Client: How does an antibody grip a site where small hydrophobic patches lie among charged side chains and exposed loop backbone? My target is a DNA-binding GntR family transcriptional regulator from Actinomycetes, and my binder is an antibody Fv.

Target: MSVDSDGPEPIYRQIAAVITGRIADGTYAPNRLVPSEAAVCEEFGVSRRTARSAYQVLAEQGLVVTAPGKGTYVAPRQGSSKGKEH

Starting design: VH: QVQLQESGPGLVKPSQTLSLTCSFSGFSLDTALNAVGWIRQPSGKGLEWLAHILVFNLKIYNPSLKSRLTISKDTSKNQVSLKITSVTAADTAVYFCARLEVLLVAFSDWGQGTLVTVSS VL: DIQMTQSTSSLSASVGDRVTITCRASQDNPDGLSWYQQKPGKAVKLLIYYASDLQSGVPSRFSGSGSGTDYTLTISSLQQEDFATYFCLQASKGTFTFGQGTKLEIK

Here is the predicted structure of the unmutated complex.
């Protein structure tokens, strides 16, 4: 569950991987909140820009959605199917 | 048209390493929406999850077996491999690979399985 | 450790019967609860996910329900092709645990 700041993989991608794993193993349930950017900063010791970049990757992948004023959530099950292109 | 197919050695001697390969089509491991996992079933018994692998080379193992398991992928070939070290007769089983749909938290598509027998 | 208990290992029924198969989970997590059908010589088939949502292509006679730690799979009118072994699965806290299976046999 740790990031390697000395390795070749960008830190924000490593954080995205950790959060993906937590979604994939049921730690963060569908349609429920994931940790805030601030919580990610605290857990991983990274800047807010880095935490935001991790969540942008997850949103591009269709794993999370941001609800203004409410936070970032694991995507609903239909959202993952409807959002993809062929 | 999602398809998965397991290939393995059929017979392995005790103490050796068991190597399995899953070849798949109809989905991609380049997205975080899919994982490929391994599940086994000893004859006449239930199913046991072993491991799965996701994007970012993320690997999740059954904790009771973790010290003996290695999962890896070759995305250019659409293949996922599993190794189990120091096998015993208890590792005799049909081995399945399956697609985990991450947002369903469920194994949506399975291979037919391949039998591996551990015998001297 | 997560444990899944299917209290009935074998169940006899006739075509047309309403059949209920139960699974007790050690964790209250319906979002990680799914049901599977296994027939000899066939690939395992996902039936239900999130405890109650029907997978695409699965006949509507299959339904899932449950609350807390008790979950059921119901077949409203049993068909000849439904004789199989049924497994529940719970994904929770980083692990995936299958129940022992319930074999549904012709009476």
């Amino acid at each position: 569950m740790s990031v390697d700041s000395d390795g070749p993989e960008p830190i924000y991608r490593q954080i995205a991987a950790v959060i993906t794993g937590r979604i994939a193993d049921g730690t963060y349930a569908p349609n429920r909140l994931v940790p805030s950017e601030a919580a990610v900063c605290e857990e991983f010791g990274v800047s807010r820009r880095t935490a935001r970049s991790a969540y942008q990757v997850l949103a591009e992948q269709g794993l999370v959605v941001t609800a203004p004023g409410k936070g970032t959530y694991v995507a609903p099950r239909q959202g993952s199917s409807k959002g993809k292109e062929h | 048209q999602v398809q998965l197919q397991e290939s393995g050695p059929g017979l392995v001697k005790p103490s050796q390493t068991l190597s399995l390969t899953c070849s798949f089509s109809g989905f991609s491991l380049d997205t975080a929406l899919n994982a490929v996992g391994w599940i086994r079933q000893p004859s006449g018994k239930g199913l046991e999850w072993l491991a799965h692998i996701l994007v970012f080379n993320l690997k999740i193992y059954n904790p009771s077996l973790k010290s003996r398991l290695t999962i890896s992928k070759d995305t250019s070939k659409n293949q996922v491999s599993l190794k189990i070290t120091s096998v015993t007769a208890a590792d005799t089983a049909v081995y399945f690979c399956a697609r985990l749909e991450v947002l369903l938290v469920a194994f949506s598509d399975w291979g037919q399985g391949t039998l591996v027998t551990v015998s001297s | 450790d997560i444990q899944m208990t299917q209290s009935t290992s074998s169940l006899s029924a006739s075509v047309g019967d309403r059949v209920t198969i139960t699974c007790r989970a050690s964790q209250d997590n319906p979002d990680g609860l799914s049901w599977y059908q296994q027939k000899p010589g066939k690939a395992v088939k996902l039936l239900i996910y999130y405890a109650s949502d029907l997978q695409s292509g699965v006949p509507s006679r299959f339904s899932g329900s449950g609350s807390g730690t008790d979950y059921t799979l119901t077949i409203s009118s049993l068909q000849q092709e439904d004789f199989a072994t049924y497994f529940c699965l719970q994904a929770s806290k980083g692990t995936f645990t299958f129940g022992q299976g319930t074999k549904l046999e012709i009476k």

Consultant: It has to cover nonpolar surface without stranding polar groups. All structures and binding outcomes here are computed, and none has been measured. Binder residues carry HC or LC for heavy or light chain, and unprefixed residues are the target's. Numbering is sequential along each chain, rather than by an antibody scheme. Each trial edits the incumbent, the best design so far.

Client: The first trial is HC Ala32→Pro, in CDR-H1. The alanine rests against Gln61 and Leu63, with a backbone hydrogen bond to Gln61. How would you describe the impact on binding?

Consultant: Strongly negative, by prediction. Proline keeps both neighbours but loses that bond, and the one between LC Tyr49 and Arg77 also disappears. Proline has no backbone NH to donate, and in this setting nothing seems to compensate.

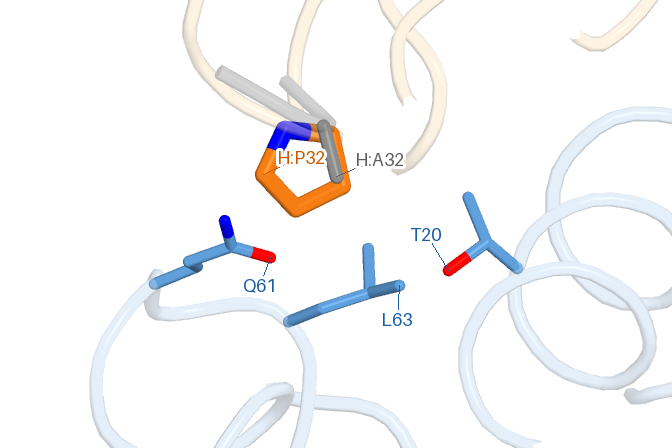
HC Ala32→Pro beside Thr20, Gln61 and Leu63, with the old side chain gray, the new one orange and target residues blue. These views use one predicted model apiece and draw its polar contacts as dashes; the description keeps to bonds found in a majority of the models.

Client: Framework residue LC Tyr49 hydrogen-bonds to Arg77. Does the LC Tyr49→Glu variant bind less well than the incumbent?

Consultant: Yes, it is predicted to bind far less well. No reliable binding arrangement emerges, so its contacts are unknown. Glutamate looks like a natural partner for arginine, but may lack the ring's reach and packing surface.

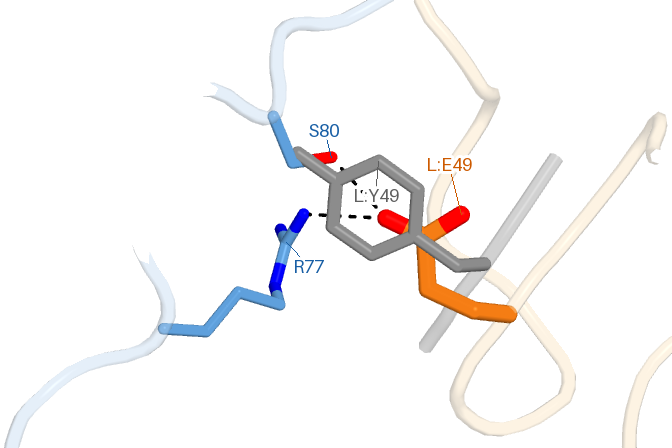
LC Tyr49→Glu with Arg77 and Ser80.

Client: Next come HC Phe56→Leu, HC Leu103→Phe and LC Ser92→Gly. The original phenylalanine covers Arg13, Ala16, Ala17 and Val57, the leucine meets Leu63, and the serine grazes Asp25. Does this combination gain affinity?

Consultant: No, predicted affinity falls sharply, and the complex is too uncertain to read. Losing the broad ring at HC 56 is one possible cause, but the edits cannot be separated.

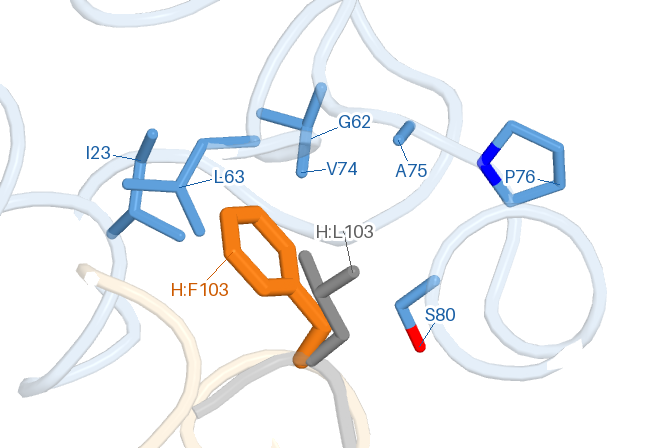
HC Leu103→Phe, overlaid on the incumbent's pose, near Ile23, Leu63, Val74, Ala75 and Pro76.

Client: HC Thr31 only brushes Gln61. Compared with the incumbent, does HC Thr31→Ile improve binding?

Consultant: No, computed binding is on a par, so the starting design stays. Isoleucine makes the same marginal contact, probably burying too little surface for its hydrophobicity to matter.

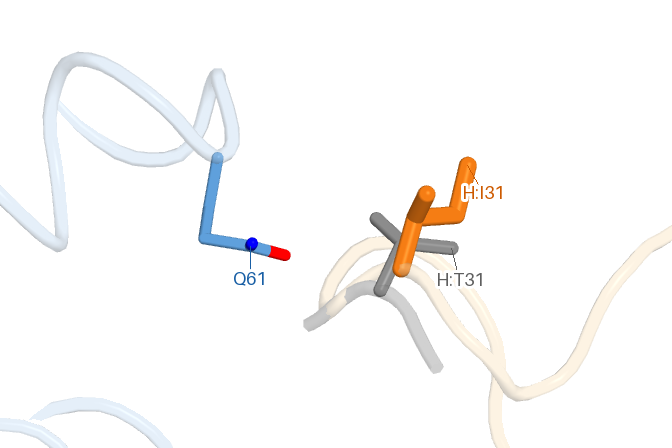
HC Thr31→Ile next to Gln61.

Client: LC Phe96, in CDR-L3, lies against Asp25. Does the LC Phe96→Trp variant hold on more tightly?

Consultant: Seemingly yes, in the prediction, and it becomes the incumbent. Tryptophan retains Asp25, while HC Val105 gains contact with Ala24. The larger ring may improve the fit where both chains meet the end of this target helix.

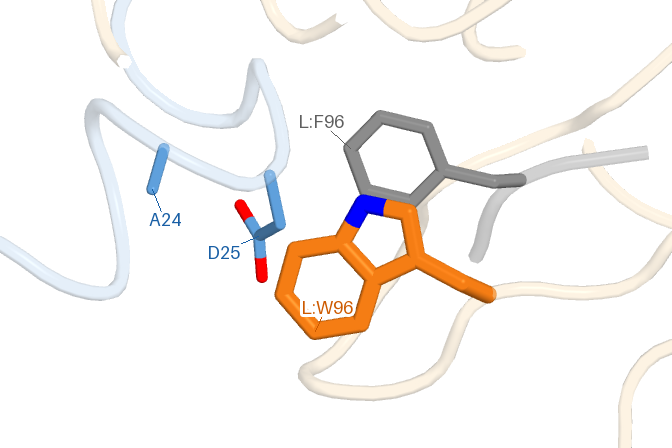
LC Phe96→Trp beside Ala24 and Asp25.

Client: HC Leu104, in CDR-H3, leans on Arg77, while LC Ser52 has no consistent target contact. What is the impact of HC Leu104→Pro with LC Ser52→Leu?

Consultant: Very negative, the predictions suggest. Proline still meets Arg77 and HC Leu103 gains Ala75, but HC Val105 loses Asp25 and Gly26. Proline's constrained backbone may distort the loop, although the LC edit could contribute.

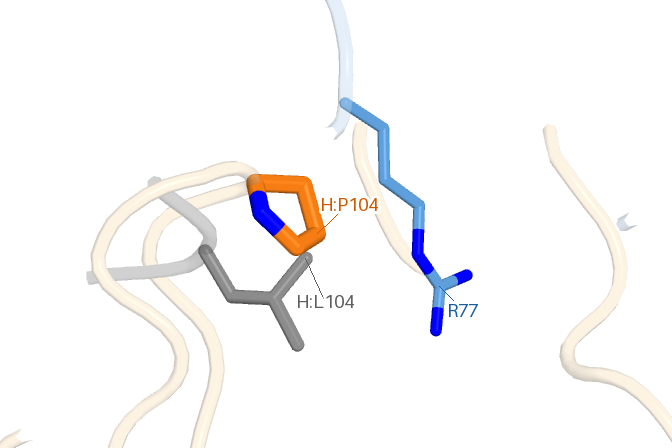
HC Leu104→Pro beside Arg77.

Client: Now HC Ala32→Pro comes with HC Leu58→Tyr. The alanine still bonds to Gln61 and touches Leu63; the binder's leucine skims Met1, Ala17, Thr20 and Gly21. Does this variant bind less well?

Consultant: No, it is expected to bind better, and both edits carry forward. Proline now nestles against the target's Thr20, Leu58, Gln61 and Leu63, and tyrosine against Met1, Ala17 and Val18. HC Leu33 also gains Leu63, HC Val102 gains Thr20, and LC Trp96 gains Ala24.

Broader packing plausibly outweighs the lost hydrogen bond. Proline fared badly earlier, so its effect seems to depend on its surroundings, which now include both HC Tyr58 and LC Trp96.

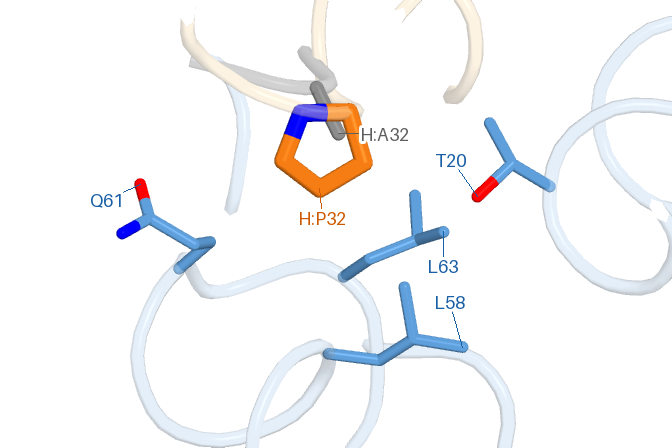
HC Ala32→Pro among the target's Thr20, Leu58, Gln61 and Leu63.

Client: HC Phe56, in CDR-H2, now spans Glu9, Arg13, Ala16, Ala17 and Val57. Is HC Phe56→His a gain-of-affinity edit?

Consultant: No, it greatly reduces modelled affinity. Histidine keeps only Ala17 and the binder shifts, separating HC Pro32 from the target's Leu58, and HC Val102 from Thr20 and Leu63. A smaller, polar ring probably suits this largely nonpolar patch poorly.

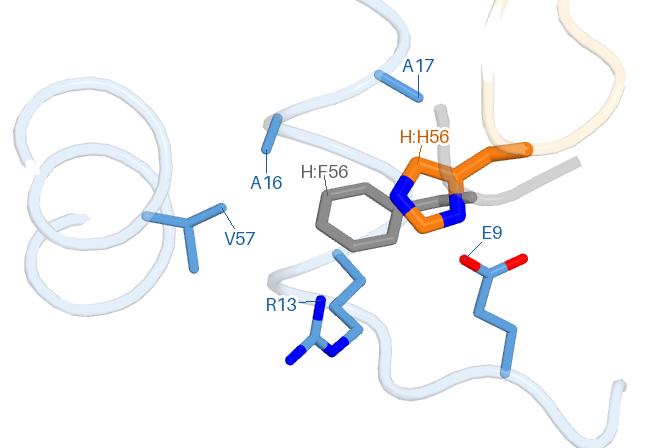
HC Phe56→His with Glu9, Arg13, Ala16, Ala17 and Val57.

Client: Consider HC Val55→Ile, HC Val105→Ala and LC Asp31→Thr. The first valine grazes Ala17 and Thr20, the second sits against Ala24, Asp25 and Gly26, and the aspartate meets Pro30. Does binding improve over the incumbent?

Consultant: Yes, predicted binding improves, and all three are kept. LC Thr31 hydrogen-bonds to the Asp25 backbone and touches Gly26. The isoleucine and alanine make only light contacts, HC Tyr58 loses Met1, and LC Lys93 loses its backbone bond to Asp25. Replacing a negative charge near Asp25 with a hydroxyl may help, but no edit is isolated.

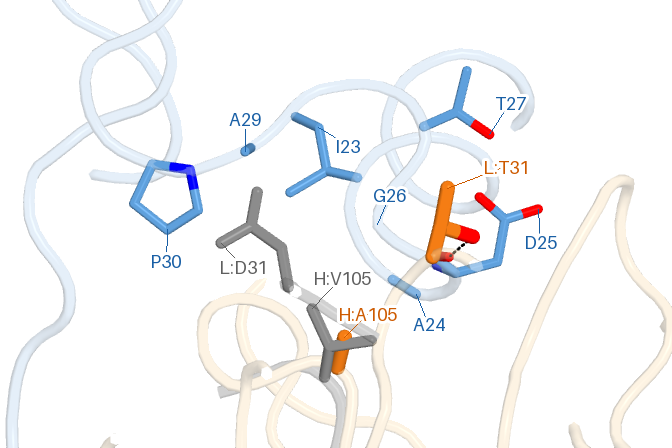
HC Val105→Ala and LC Asp31→Thr around Ala24, Asp25, Gly26 and Pro30.

Client: Next are HC Ile55→Tyr, HC Leu103→Gln and LC Tyr50→Ser. The isoleucine skims Ala17 and Thr20; the leucine contacts Leu63, Ala75 and Arg77; the LC tyrosine covers Gly26, Ala29 and Pro30. Does this variant hold on more tightly?

Consultant: Seemingly not; its modelled grip loosens greatly. HC Tyr55 only brushes Gln61, and LC Ser50 has no lasting contact. HC Gln103 keeps Leu63 and hydrogen-bonds to the Ala75 and Pro76 backbone. Arg77 swaps its salt bridge from LC Asp53 to HC Glu101 and bonds to LC Gln55. These polar gains apparently cannot repay the lost packing, perhaps because polar groups must first shed water.

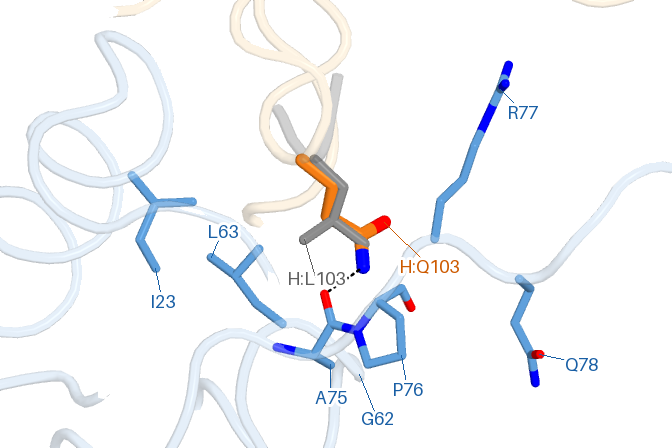
HC Leu103→Gln near Leu63, Ala75, Pro76 and Arg77.

Client: HC Thr31 grazes Gln61, and LC Gly94 makes a backbone hydrogen bond to Asp25. How do HC Thr31→Glu and LC Gly94→Lys together affect binding?

Consultant: Very negatively, as computed. Both contacts survive, though HC Pro32 loses Thr20. That hardly explains so large a drop, and either edit could be responsible.

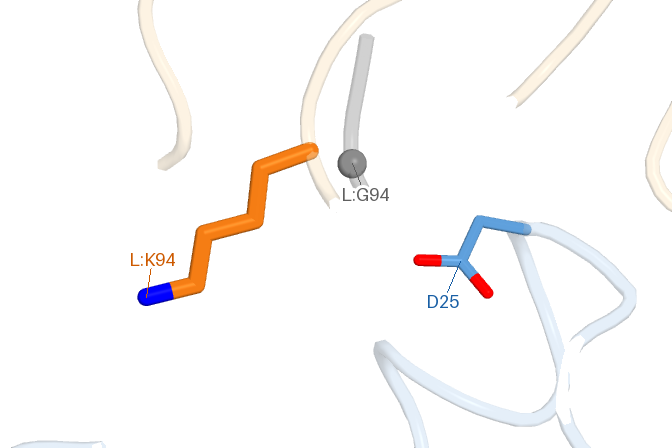
LC Gly94→Lys beside Asp25.

Client: Take LC Leu54→Ile, LC Ser92→Arg and LC Lys93→Glu. The leucine has no stable target contact, and the others lightly touch Asp25. Does this variant bind less well?

Consultant: No, about as well by prediction, and the incumbent stays. Isoleucine remains out of contact, arginine skims Asp25, and glutamate skims Asp25 and Thr27. The charges probably stay mostly in water, or their effects cancel.

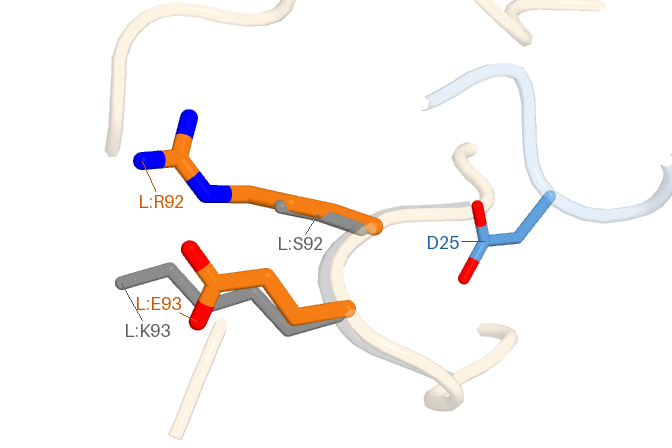
LC Lys93→Glu and LC Ser92→Arg near Asp25.

Client: LC Thr31 bonds to the Asp25 backbone and rests on Gly26. Does LC Thr31→Lys raise affinity?

Consultant: No, expected affinity is essentially unchanged, so threonine stays. Lysine makes no persistent contact, suggesting that the hydrogen bond is dispensable. The earlier gain may owe more to removing aspartate, or to the accompanying HC edits.

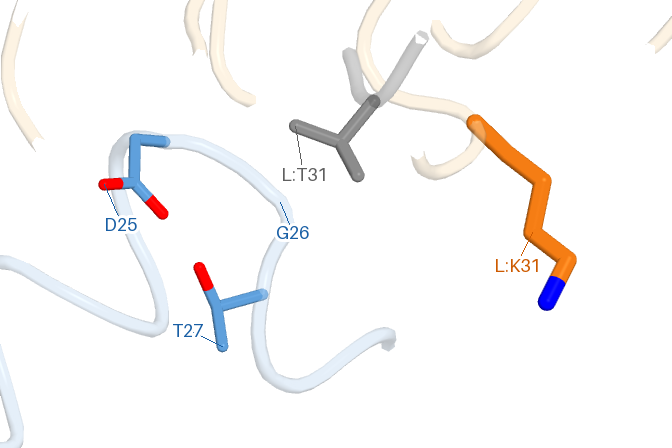
LC Thr31→Lys with Asp25, Gly26 and Thr27.

Client: What about HC Pro32→Ala, HC Leu33→Phe and HC Leu54→Phe? The proline contacts the target's Thr20, Leu58, Gln61 and Leu63; HC Leu33 meets Leu63; HC Leu54 grazes Thr20, Gly21 and Ala24. Is binding better than the incumbent's?

Consultant: No, it is predicted to be comparable, and none is kept. Alanine recovers the Gln61 bond but gives up Thr20 and Leu58. HC Phe33 covers Gln61, Gly62 and Leu63, HC Phe54 presses on Thr20, Gly21 and Ala24, and HC Phe56 loses Ala16. Gains and losses seem to balance.

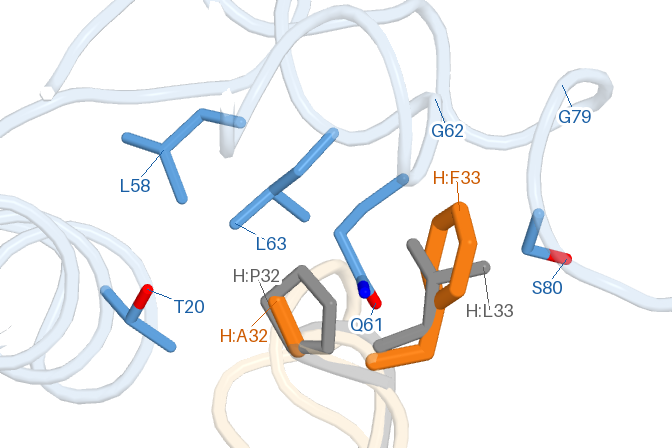
HC Pro32→Ala and HC Leu33→Phe by the target's Thr20, Leu58, Gln61, Gly62 and Leu63.

Client: Then come HC Ile55→Phe, HC Phe56→His and LC Ala91→Met. The isoleucine brushes Ala17 and Thr20; HC Phe56 covers Arg13, Ala16, Ala17 and Val57; the LC alanine meets Asp25. Is the hold tighter?

Consultant: Seemingly not; the predicted grip is far looser. HC Phe55 grazes Thr20 and Gln61, and methionine reaches Asp25 and Gly26. Histidine again keeps only Ala17 as the binder shifts, and HC Tyr58 trades Ala17 and Val18 for Met1 and Gly21. Histidine is the likeliest cause, given its effect alone.

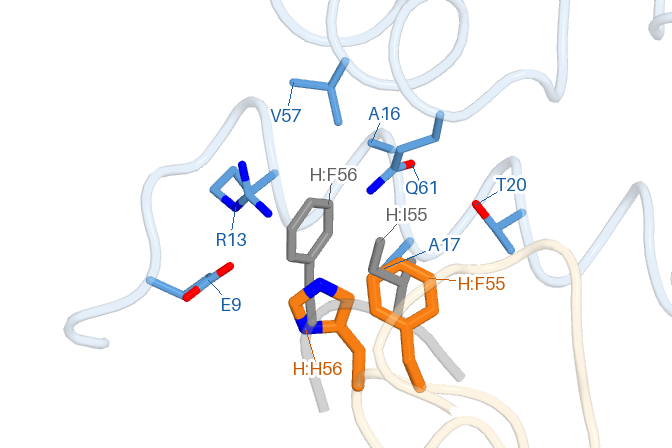
HC Phe56→His and HC Ile55→Phe near Arg13, Ala16, Ala17, Thr20, Val57 and Gln61.

Client: Which design comes out best overall?

Consultant: The one carrying HC Ala32→Pro, HC Val55→Ile, HC Leu58→Tyr, HC Val105→Ala, LC Asp31→Thr and LC Phe96→Trp. It is predicted to bind far better than the start, with a confidently modelled interface.

Final design: VH: QVQLQESGPGLVKPSQTLSLTCSFSGFSLDTPLNAVGWIRQPSGKGLEWLAHILIFNYKIYNPSLKSRLTISKDTSKNQVSLKITSVTAADTAVYFCARLEVLLAAFSDWGQGTLVTVSS VL: DIQMTQSTSSLSASVGDRVTITCRASQDNPTGLSWYQQKPGKAVKLLIYYASDLQSGVPSRFSGSGSGTDYTLTISSLQQEDFATYFCLQASKGTWTFGQGTKLEIK

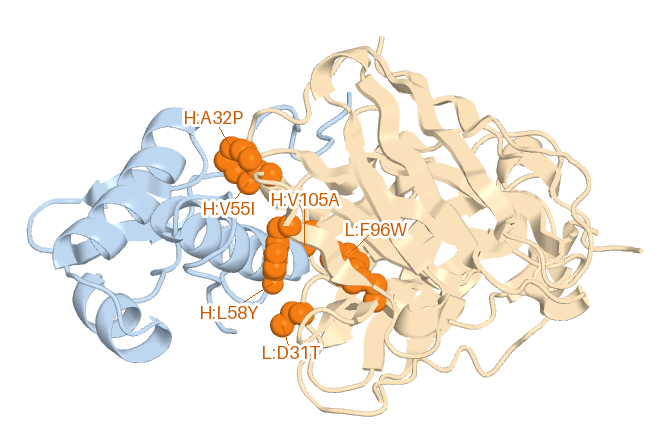
The final complex, with the target pale blue, the binder pale orange and side chains that differ from the start as orange spheres.

Client: So what does this target want from a binder?

Consultant: The predictions favor broad nonpolar coverage of its helices. That means phenylalanine at HC 56 over Arg13, Ala16, Ala17 and Val57, and tryptophan at LC 96 against Ala24 and Asp25. HC Pro32 and HC Tyr58 are favored as a pair. Aliphatic HC Val102, HC Leu103 and HC Leu104 extend the cover across Ile23, Leu63 and Arg77.

Along the target's loops, they favor keeping the rings of LC Tyr49 against Arg77 and LC Tyr50 over Gly26, Ala29 and Pro30. LC Asp53 supplies a salt bridge to Arg77, and LC Gly94 a backbone bond to Asp25, while LC 31 accepts threonine or lysine.

They argue against histidine at HC 56, glutamate at LC 49, and proline at HC 32 without supporting changes. Less certainly, since those edits came in groups, they discourage proline at HC 104, glutamate at HC 31 with lysine at LC 94, and trading hydrophobic packing for extra hydrogen bonds.